The target was an alpha-L-iduronidase-like protein from Clupeocephala, possibly a single domain of it: MDLCQSHLMAQTLKAALPVPSVLLVHVCAQSKEVPDQVNGVRFITITKGQVLIIWKDHCIGTKCIKTYEVEFSKDETAFQRINQRETIFTYYTYSPESLEVSGYYRVRAVDYWGRNGEYSVTEKYSENW

The starting binder was a nanobody, numbered sequentially along its chain: QVQLQESGGGLVQAGGSLRLSCAASGSISSALLMGWYRQAPGKEREFVAAIFMDGRILYADSVKGRFTISRDNAKNTVYLQMNSLKPEDTAVYYCAVIGTGEDLSDYWGQGTQVTVSS

Predicted starting complex, target first:
Amino acid sequence: MDLCQSHLMAQTLKAALPVPSVLLVHVCAQSKEVPDQVNGVRFITITKGQVLIIWKDHCIGTKCIKTYEVEFSKDETAFQRINQRETIFTYYTYSPESLEVSGYYRVRAVDYWGRNGEYSVTEKYSENW
Amino acid sequence: QVQLQESGGGLVQAGGSLRLSCAASGSISSALLMGWYRQAPGKEREFVAAIFMDGRILYADSVKGRFTISRDNAKNTVYLQMNSLKPEDTAVYYCAVIGTGEDLSDYWGQGTQVTVSS
Repeated sequence: MDLCQSHLMAQTLKAALPVPSVLLVHVCAQSKEVPDQVNGVRFITITKGQVLIIWKDHCIGTKCIKTYEVEFSKDETAFQRINQRETIFTYYTYSPESLEVSGYYRVRAVDYWGRNGEYSVTEKYSENW
Repeated sequence: QVQLQESGGGLVQAGGSLRLSCAASGSISSALLMGWYRQAPGKEREFVAAIFMDGRILYADSVKGRFTISRDNAKNTVYLQMNSLKPEDTAVYYCAVIGTGEDLSDYWGQGTQVTVSS
């Protein structure tokens, strides 16, 4: 069952055509539902102090996603947004000046109307250097 | 199901060049990222290079300026051009294609040996 057929088309258009965000808003309509919960958060170690965070959003095209919000917490007591610019693909490279990347991560989708999806399940990354 | 076949590995003198290829059995144009990892004896697998869906390219610091990653979507193939090879580049190199297809599946190759002699 492929519930996210438009997700693949929208993602392909964004990758193949570096069009402005306003043009993308023109081709999508507001859904009655908030964005879906992001899932499948996982990590790829790039180097010391640099981690690639990737996740899944199978229905991205149907929800007109403006950005993903990626949050980090060292001990799960307080999460801080770590992606300061719009993130429209399902990855983010985190490279803080402190080099401290071990901790807990969560991701949510935000649509063009400011509505938030549920945060992903929190995932722990442990650097081994 | 996508199957990956690496080729181009071998024995080369320090300072030499090799070009690795990773041919996919199906389309890889929708992959979130495609890239190369390597594993030397007694070490954990480490990142080498990747191309993301939006065209952004990332290299490990140890290979930046010496290695070049590229892809040919018409041939379903990703390449790694390795120049100025050093003995510390000796490893098994693995191709990876991540987030492919409607289910965003990940695929890994079997690996190809690269040996750089001094």

The site was a largely hydrophobic stretch of target strands and adjoining loops. Binder Leu32 in CDR1 rested against target Ile54 and Thr90, while CDR2 covered target Ile46, Leu52, Phe89 and Tyr91. The binder's framework met target Ile44 and Ile46, and CDR3 reached target Arg42, Ile44 and Lys56. All structures and outcomes here came from computation, not experiment.

## Step 1: positions 32 and 98

Mutating leucine 32 to histidine and isoleucine 98 to glutamine sharply decreased predicted affinity. The original side chains had lain against target Ile54 and Thr90, and Ile44, respectively, and the variant could not be placed reliably. Polar groups probably suited these greasy surfaces poorly.

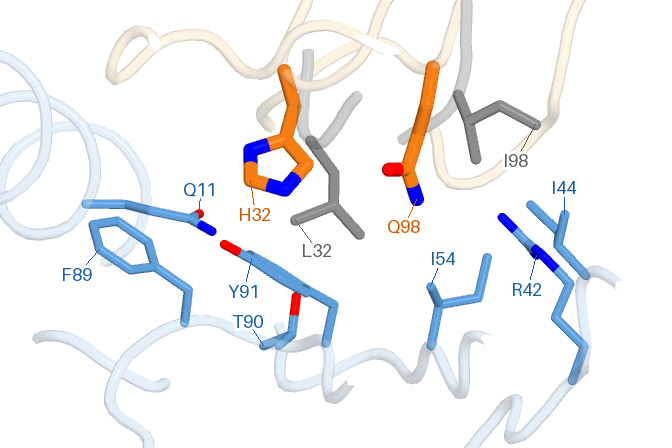
Leucine 32 to histidine and isoleucine 98 to glutamine, laid onto the parent's pose near target Ile44, Ile54 and Thr90, with old side chains gray, new ones orange and target residues blue. Dashes in these pictures mark polar contacts in a single prediction; some don't hold up in repeat predictions, and the text doesn't count them.

## Step 2: positions 56 and 102

With arginine 56 to tyrosine and glutamate 102 to valine, the model looked like neither a better nor a worse binder than the parent sequence. The tyrosine settled against target Tyr91, which the arginine had only grazed, while the valine lost faint contacts with target Asp2, Gln5 and His58. Both positions seemed peripheral, and neither mutation was kept.

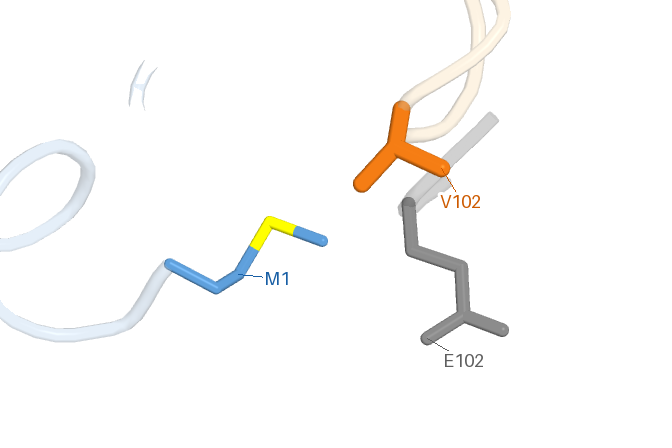
Glutamate 102 to valine near target Met1, with the old binder laid onto the new pose.

## Step 3: positions 52, 54 and 106

Once phenylalanine 52 to leucine, aspartate 54 to serine and aspartate 106 to asparagine were made, the predicted interaction was badly undermined. Binder Phe52 had covered target Leu52 and Tyr91, Asp54 had hydrogen-bonded to that tyrosine, and Asp106 had formed a salt bridge with target Arg42. No dependable pose remained, and the blame could not be apportioned.

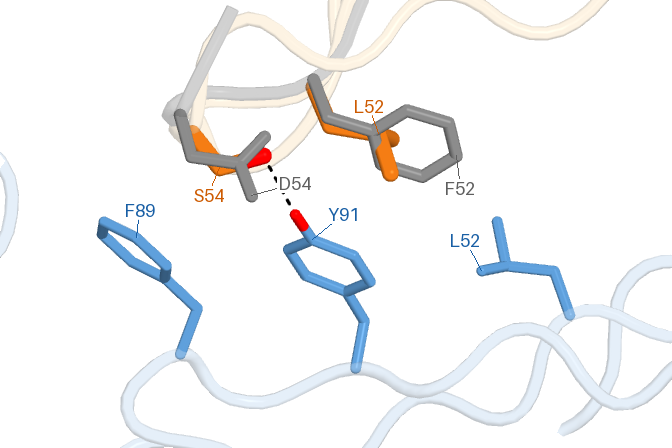
Aspartate 54 to serine and phenylalanine 52 to leucine, with target Leu52, Phe89 and Tyr91.

## Step 4: positions 103 and 106

Judged against the parent sequence, aspartate 103 to arginine with aspartate 106 to glutamate gave a far looser predicted hold. The binder's position became uncertain. Glutamate kept the charge that paired with target Arg42 but may have been too long; alternatively, arginine may have been repelled by target Lys56, which binder Asp103 had brushed.

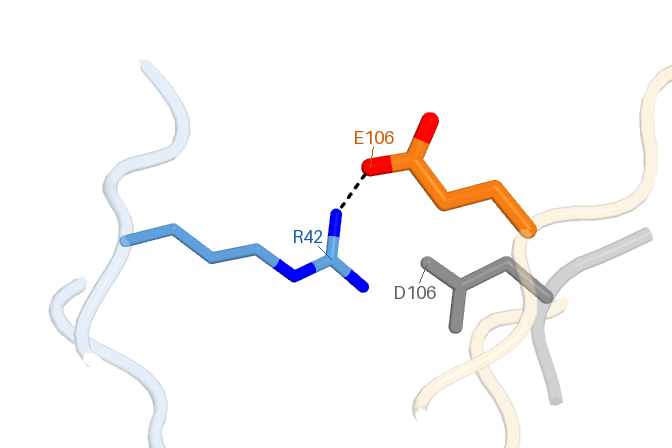
Aspartate 106 to glutamate, with target Arg42.

## Step 5: positions 32 and 52

Leucine 32 to proline and phenylalanine 52 to alanine shifted predicted binding very unfavorably. No convincing complex emerged. The smaller side chains presumably left target Leu52, Ile54 and Tyr91 poorly covered, and proline may also have distorted CDR1.

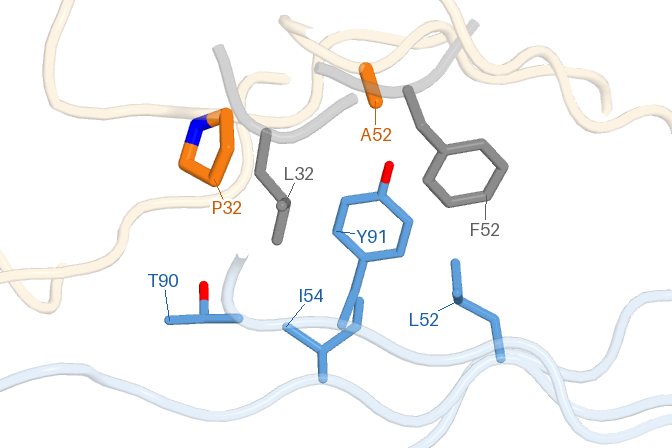
Leucine 32 to proline and phenylalanine 52 to alanine, with target Leu52, Ile54, Thr90 and Tyr91.

## Step 6: positions 56 and 57

Arginine 56 to serine with isoleucine 57 to leucine seemed neutral for predicted binding. Serine skimmed target Tyr91 as arginine had, and neither residue at binder position 57 made lasting contact. This edge of CDR2 appeared tolerant, and the starting design remained the parent.

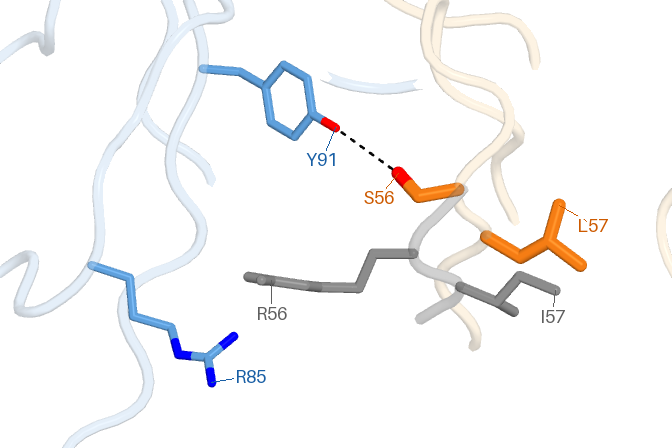
Arginine 56 to serine and isoleucine 57 to leucine, with target Arg85 and Tyr91.

## Step 7: positions 32 and 101

Mutating leucine 32 to isoleucine and glycine 101 to arginine increased predicted affinity, and this variant became the parent sequence. Isoleucine stayed on target Ile54 but exchanged Thr90 for Tyr91, whose ring may have suited its branched shape. Where glycine had made no stable contact, arginine lay along target Cys4, Leu8, Asp57 and Cys59 and hydrogen-bonded to the Cys4 backbone. The backbone of binder Leu104 also gained a hydrogen bond to target Arg42, although binder Tyr37 left target Ile44.

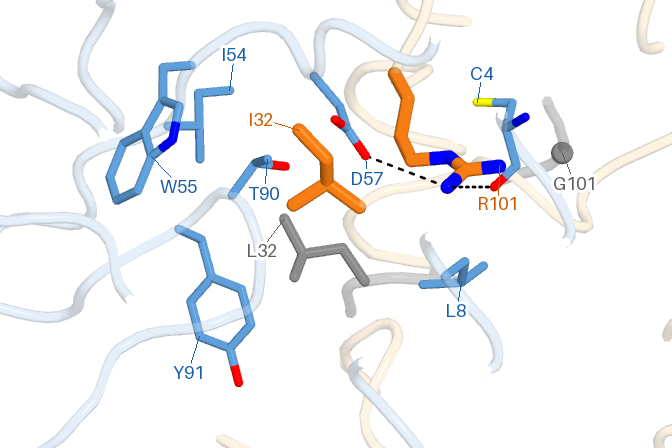
Leucine 32 to isoleucine and glycine 101 to arginine, with target Cys4, Leu8, Ile54, Asp57 and Tyr91.

## Step 8: positions 54 and 101

With aspartate 54 to asparagine and arginine 101 to lysine, the model looked like a worse binder than the parent sequence. Asparagine kept the hydrogen bond to target Tyr91 but no longer nestled against it. Lysine lost the bond to target Cys4 and only brushed Leu8 and Asp57. Either loss could have outweighed the return of binder Tyr37 to target Ile44.

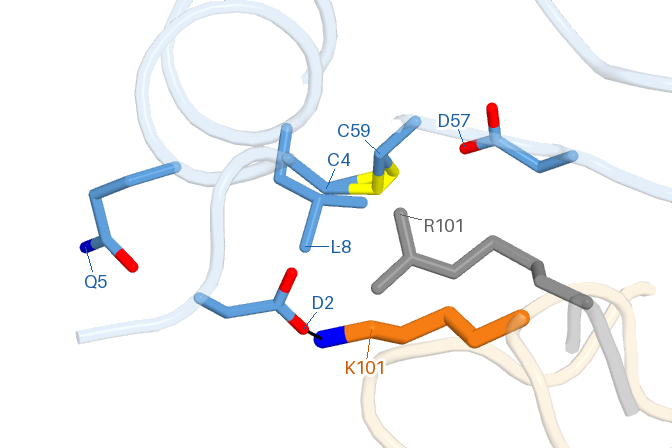
Arginine 101 to lysine, with target Cys4, Leu8, Asp57 and Cys59.

## Step 9: positions 32 and 58

Once isoleucine 32 to phenylalanine and leucine 58 to methionine were made, the predicted interaction was severely weakened. The binder could not be docked with confidence. An aromatic ring may have been too bulky beside target Ile54 and Tyr91, or flexible methionine a poor substitute against target Ile46.

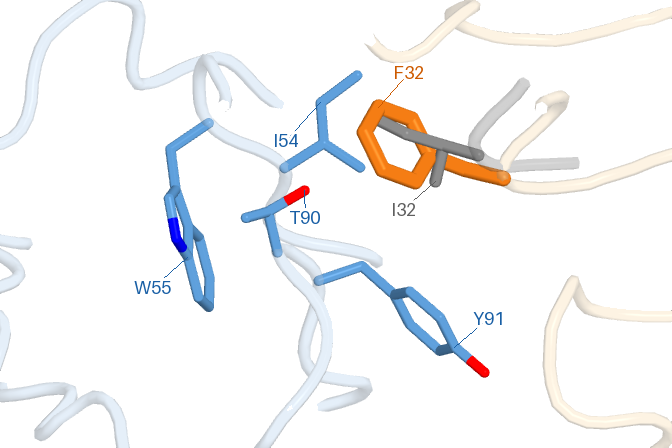
Isoleucine 32 to phenylalanine, with target Ile54, Trp55, Thr90 and Tyr91.

## Step 10: positions 58 and 103

Leucine 58 to phenylalanine with aspartate 103 to methionine left the predicted hold far looser than the parent's. The ring met target Thr93 instead of Ile46, and binder Leu104 lost both its contact with target Gly40 and its backbone bond to Arg42. Binder position 103 was free of steady contacts before and after, so a misfit at 58 seemed the likelier cause.

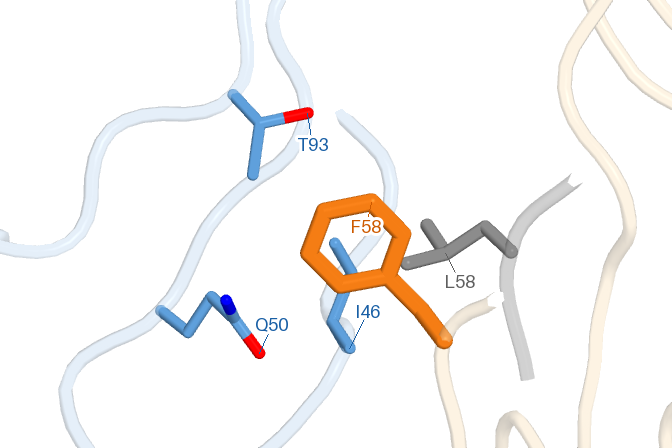
Leucine 58 to phenylalanine, with target Ile46, Gln50 and Thr93.

## Step 11: positions 52, 101 and 102

Phenylalanine 52 to leucine, arginine 101 to glycine and glutamate 102 to proline shifted predicted binding favorably, and all were carried forward. The leucine kept target Tyr91 but not target Leu52, glycine gave up the arginine's contacts, and proline only skimmed the target around Cys4 and Lys56.

The gains lay elsewhere. Binder Asp61 hydrogen-bonded to target Thr47 through side chain and backbone, and binder Asp54 added a backbone bond to target Tyr91, though binder Leu104 left target Gly40. A smaller residue at 52 or a stiffer CDR3 may have let the nanobody reseat. Leucine 52 alone was thus unlikely to explain step 3.

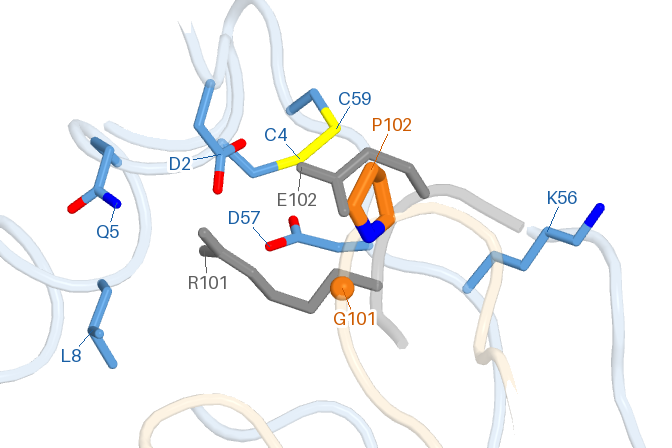
Arginine 101 to glycine and glutamate 102 to proline, with target Cys4, Leu8, Lys56, Asp57 and Cys59.

## Step 12: positions 103 and 104

Aspartate 103 to asparagine with leucine 104 to isoleucine made no real difference to predicted binding and was not kept. Binder position 103 still grazed target Lys56. Isoleucine traded target Ile54 for Arg42 while staying against Trp55 and Lys56, and the backbone hydrogen bond to Arg42 survived, as it needed no particular side chain.

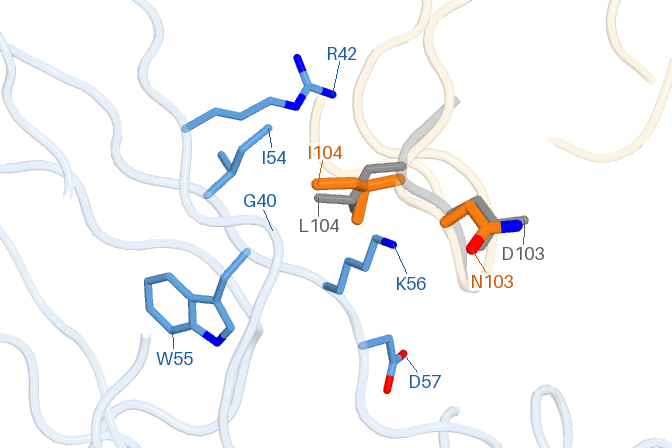
Leucine 104 to isoleucine and aspartate 103 to asparagine, with target Arg42, Ile54, Trp55 and Lys56.

## Step 13: positions 32 and 102

Mutating isoleucine 32 to leucine and proline 102 to arginine decreased predicted affinity. Leucine held target Ile54 but lost Tyr91, and arginine merely brushed target His58 and Ile60. Binder Met53 and Asp54 also stopped packing against target Tyr91, and binder Leu104 left target Ile54. As in step 7, isoleucine seemed the better fit, though losing the proline could equally have mattered.

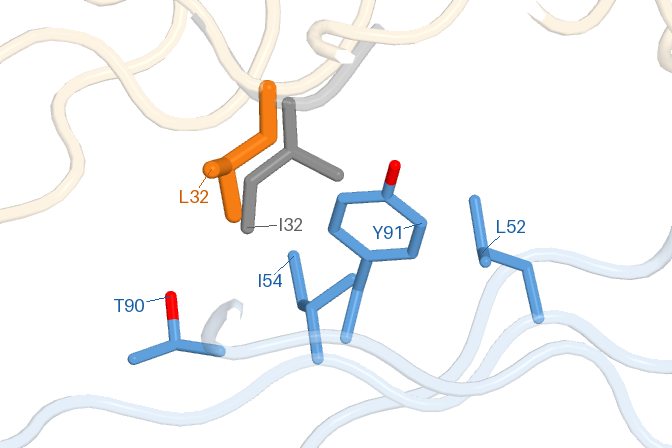
Isoleucine 32 to leucine, with target Leu52, Ile54, Thr90 and Tyr91.

## Step 14: positions 98 and 106

With isoleucine 98 to tryptophan and aspartate 106 to asparagine, the model looked like a much worse binder than the parent sequence. Tryptophan pressed on target Ile44, which isoleucine had been touching only lightly, but neutral asparagine could not sustain the salt bridge to target Arg42. Binder Asp61 also came away from target Thr47. The lost charge was a plausible cause, as was the added bulk.

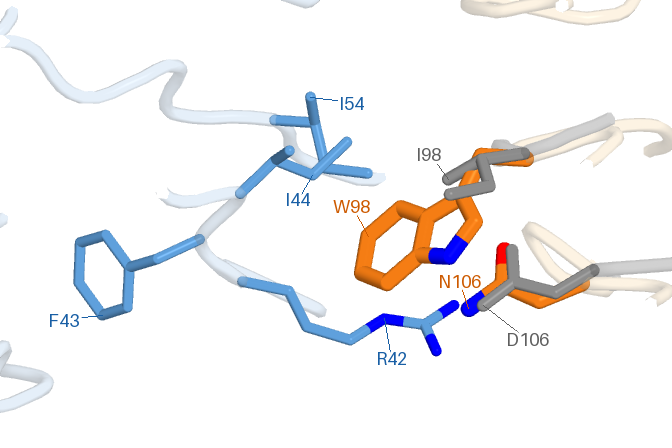
Isoleucine 98 to tryptophan and aspartate 106 to asparagine, with target Arg42, Phe43, Ile44 and Ile54.

## Step 15: positions 52, 98 and 104

Once leucine 52 to glutamate, isoleucine 98 to leucine and leucine 104 to phenylalanine were made, the predicted interaction was undermined. Yet glutamate stayed on target Tyr91 and hydrogen-bonded to Thr93, leucine sat more firmly on target Ile44, and phenylalanine added packing against target Arg42. Binder Leu33 also reached target Leu52, while binder Asp61 lost its backbone bond to target Thr47. The contacts explained little, although burying a carboxylate may have been costly.

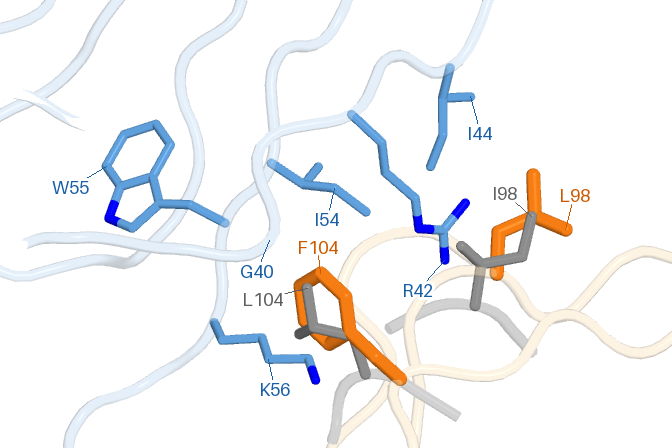
Leucine 104 to phenylalanine and isoleucine 98 to leucine, with target Arg42, Ile44, Ile54, Trp55 and Lys56.

## Step 16: positions 53 and 100

Judged against the parent sequence, methionine 53 to arginine with threonine 100 to aspartate gave a firmer predicted hold, and both were kept. Arginine lay against target Phe89 and Tyr91 as methionine had, and binder position 100 made no lasting contact either way. The contacts did not explain the gain, though a guanidinium group can interact favorably with aromatic rings.

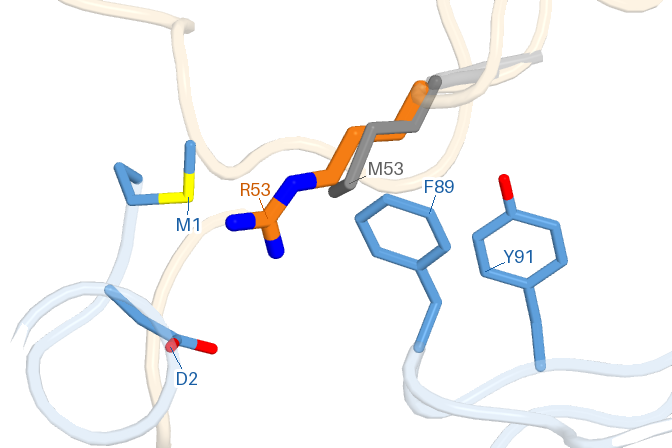
Methionine 53 to arginine, with target Met1, Asp2, Phe89 and Tyr91.

## What the predictions favored

The step 16 variant was the best overall, with a confidently modelled interface and far better predicted binding than the start. It carried Ile32, Leu52, Arg53, Asp100 and Pro102: QVQLQESGGGLVQAGGSLRLSCAASGSISSAILMGWYRQAPGKEREFVAAILRDGRILYADSVKGRFTISRDNAKNTVYLQMNSLKPEDTAVYYCAVIGDGPDLSDYWGQGTQVTVSS

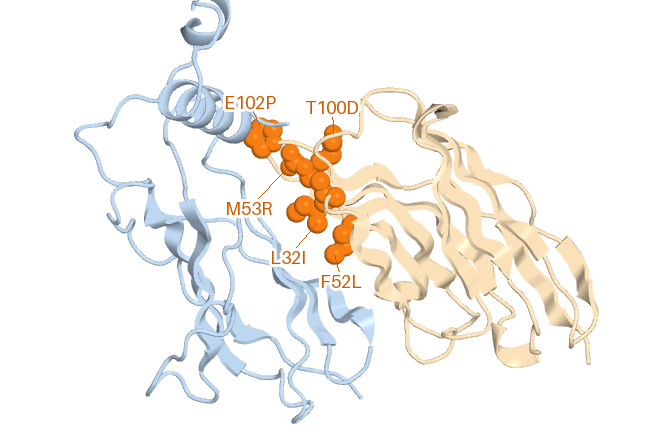
The final complex, with the target pale blue, the binder pale orange and side chains that differ from the start as orange spheres.

The predictions favored close coverage of target Tyr91 and its neighbors. That meant a branched aliphatic residue at binder position 32, leucine at 52, a long side chain at 53 and a hydrogen-bonding aspartate at 54. Moderately sized hydrophobic residues served elsewhere: binder Leu58, alongside Phe47, on target Ile46; binder Ile98 on target Ile44; and binder Leu104, or isoleucine, on target Trp55 and Lys56.

Polar anchors flanked this patch, with binder Asp106 and the Leu104 backbone holding target Arg42, and binder Asp61 holding target Thr47. Binder positions 56 and 57 appeared tolerant.

Since mutations always came in groups, the warnings remained inferences. The predictions disfavored replacing binder Asp106 or Asp54, placing large rings at 32, 58 or 98, and putting polar side chains at 32, 52 or 98. Extra contacts alone did not reliably improve predicted binding.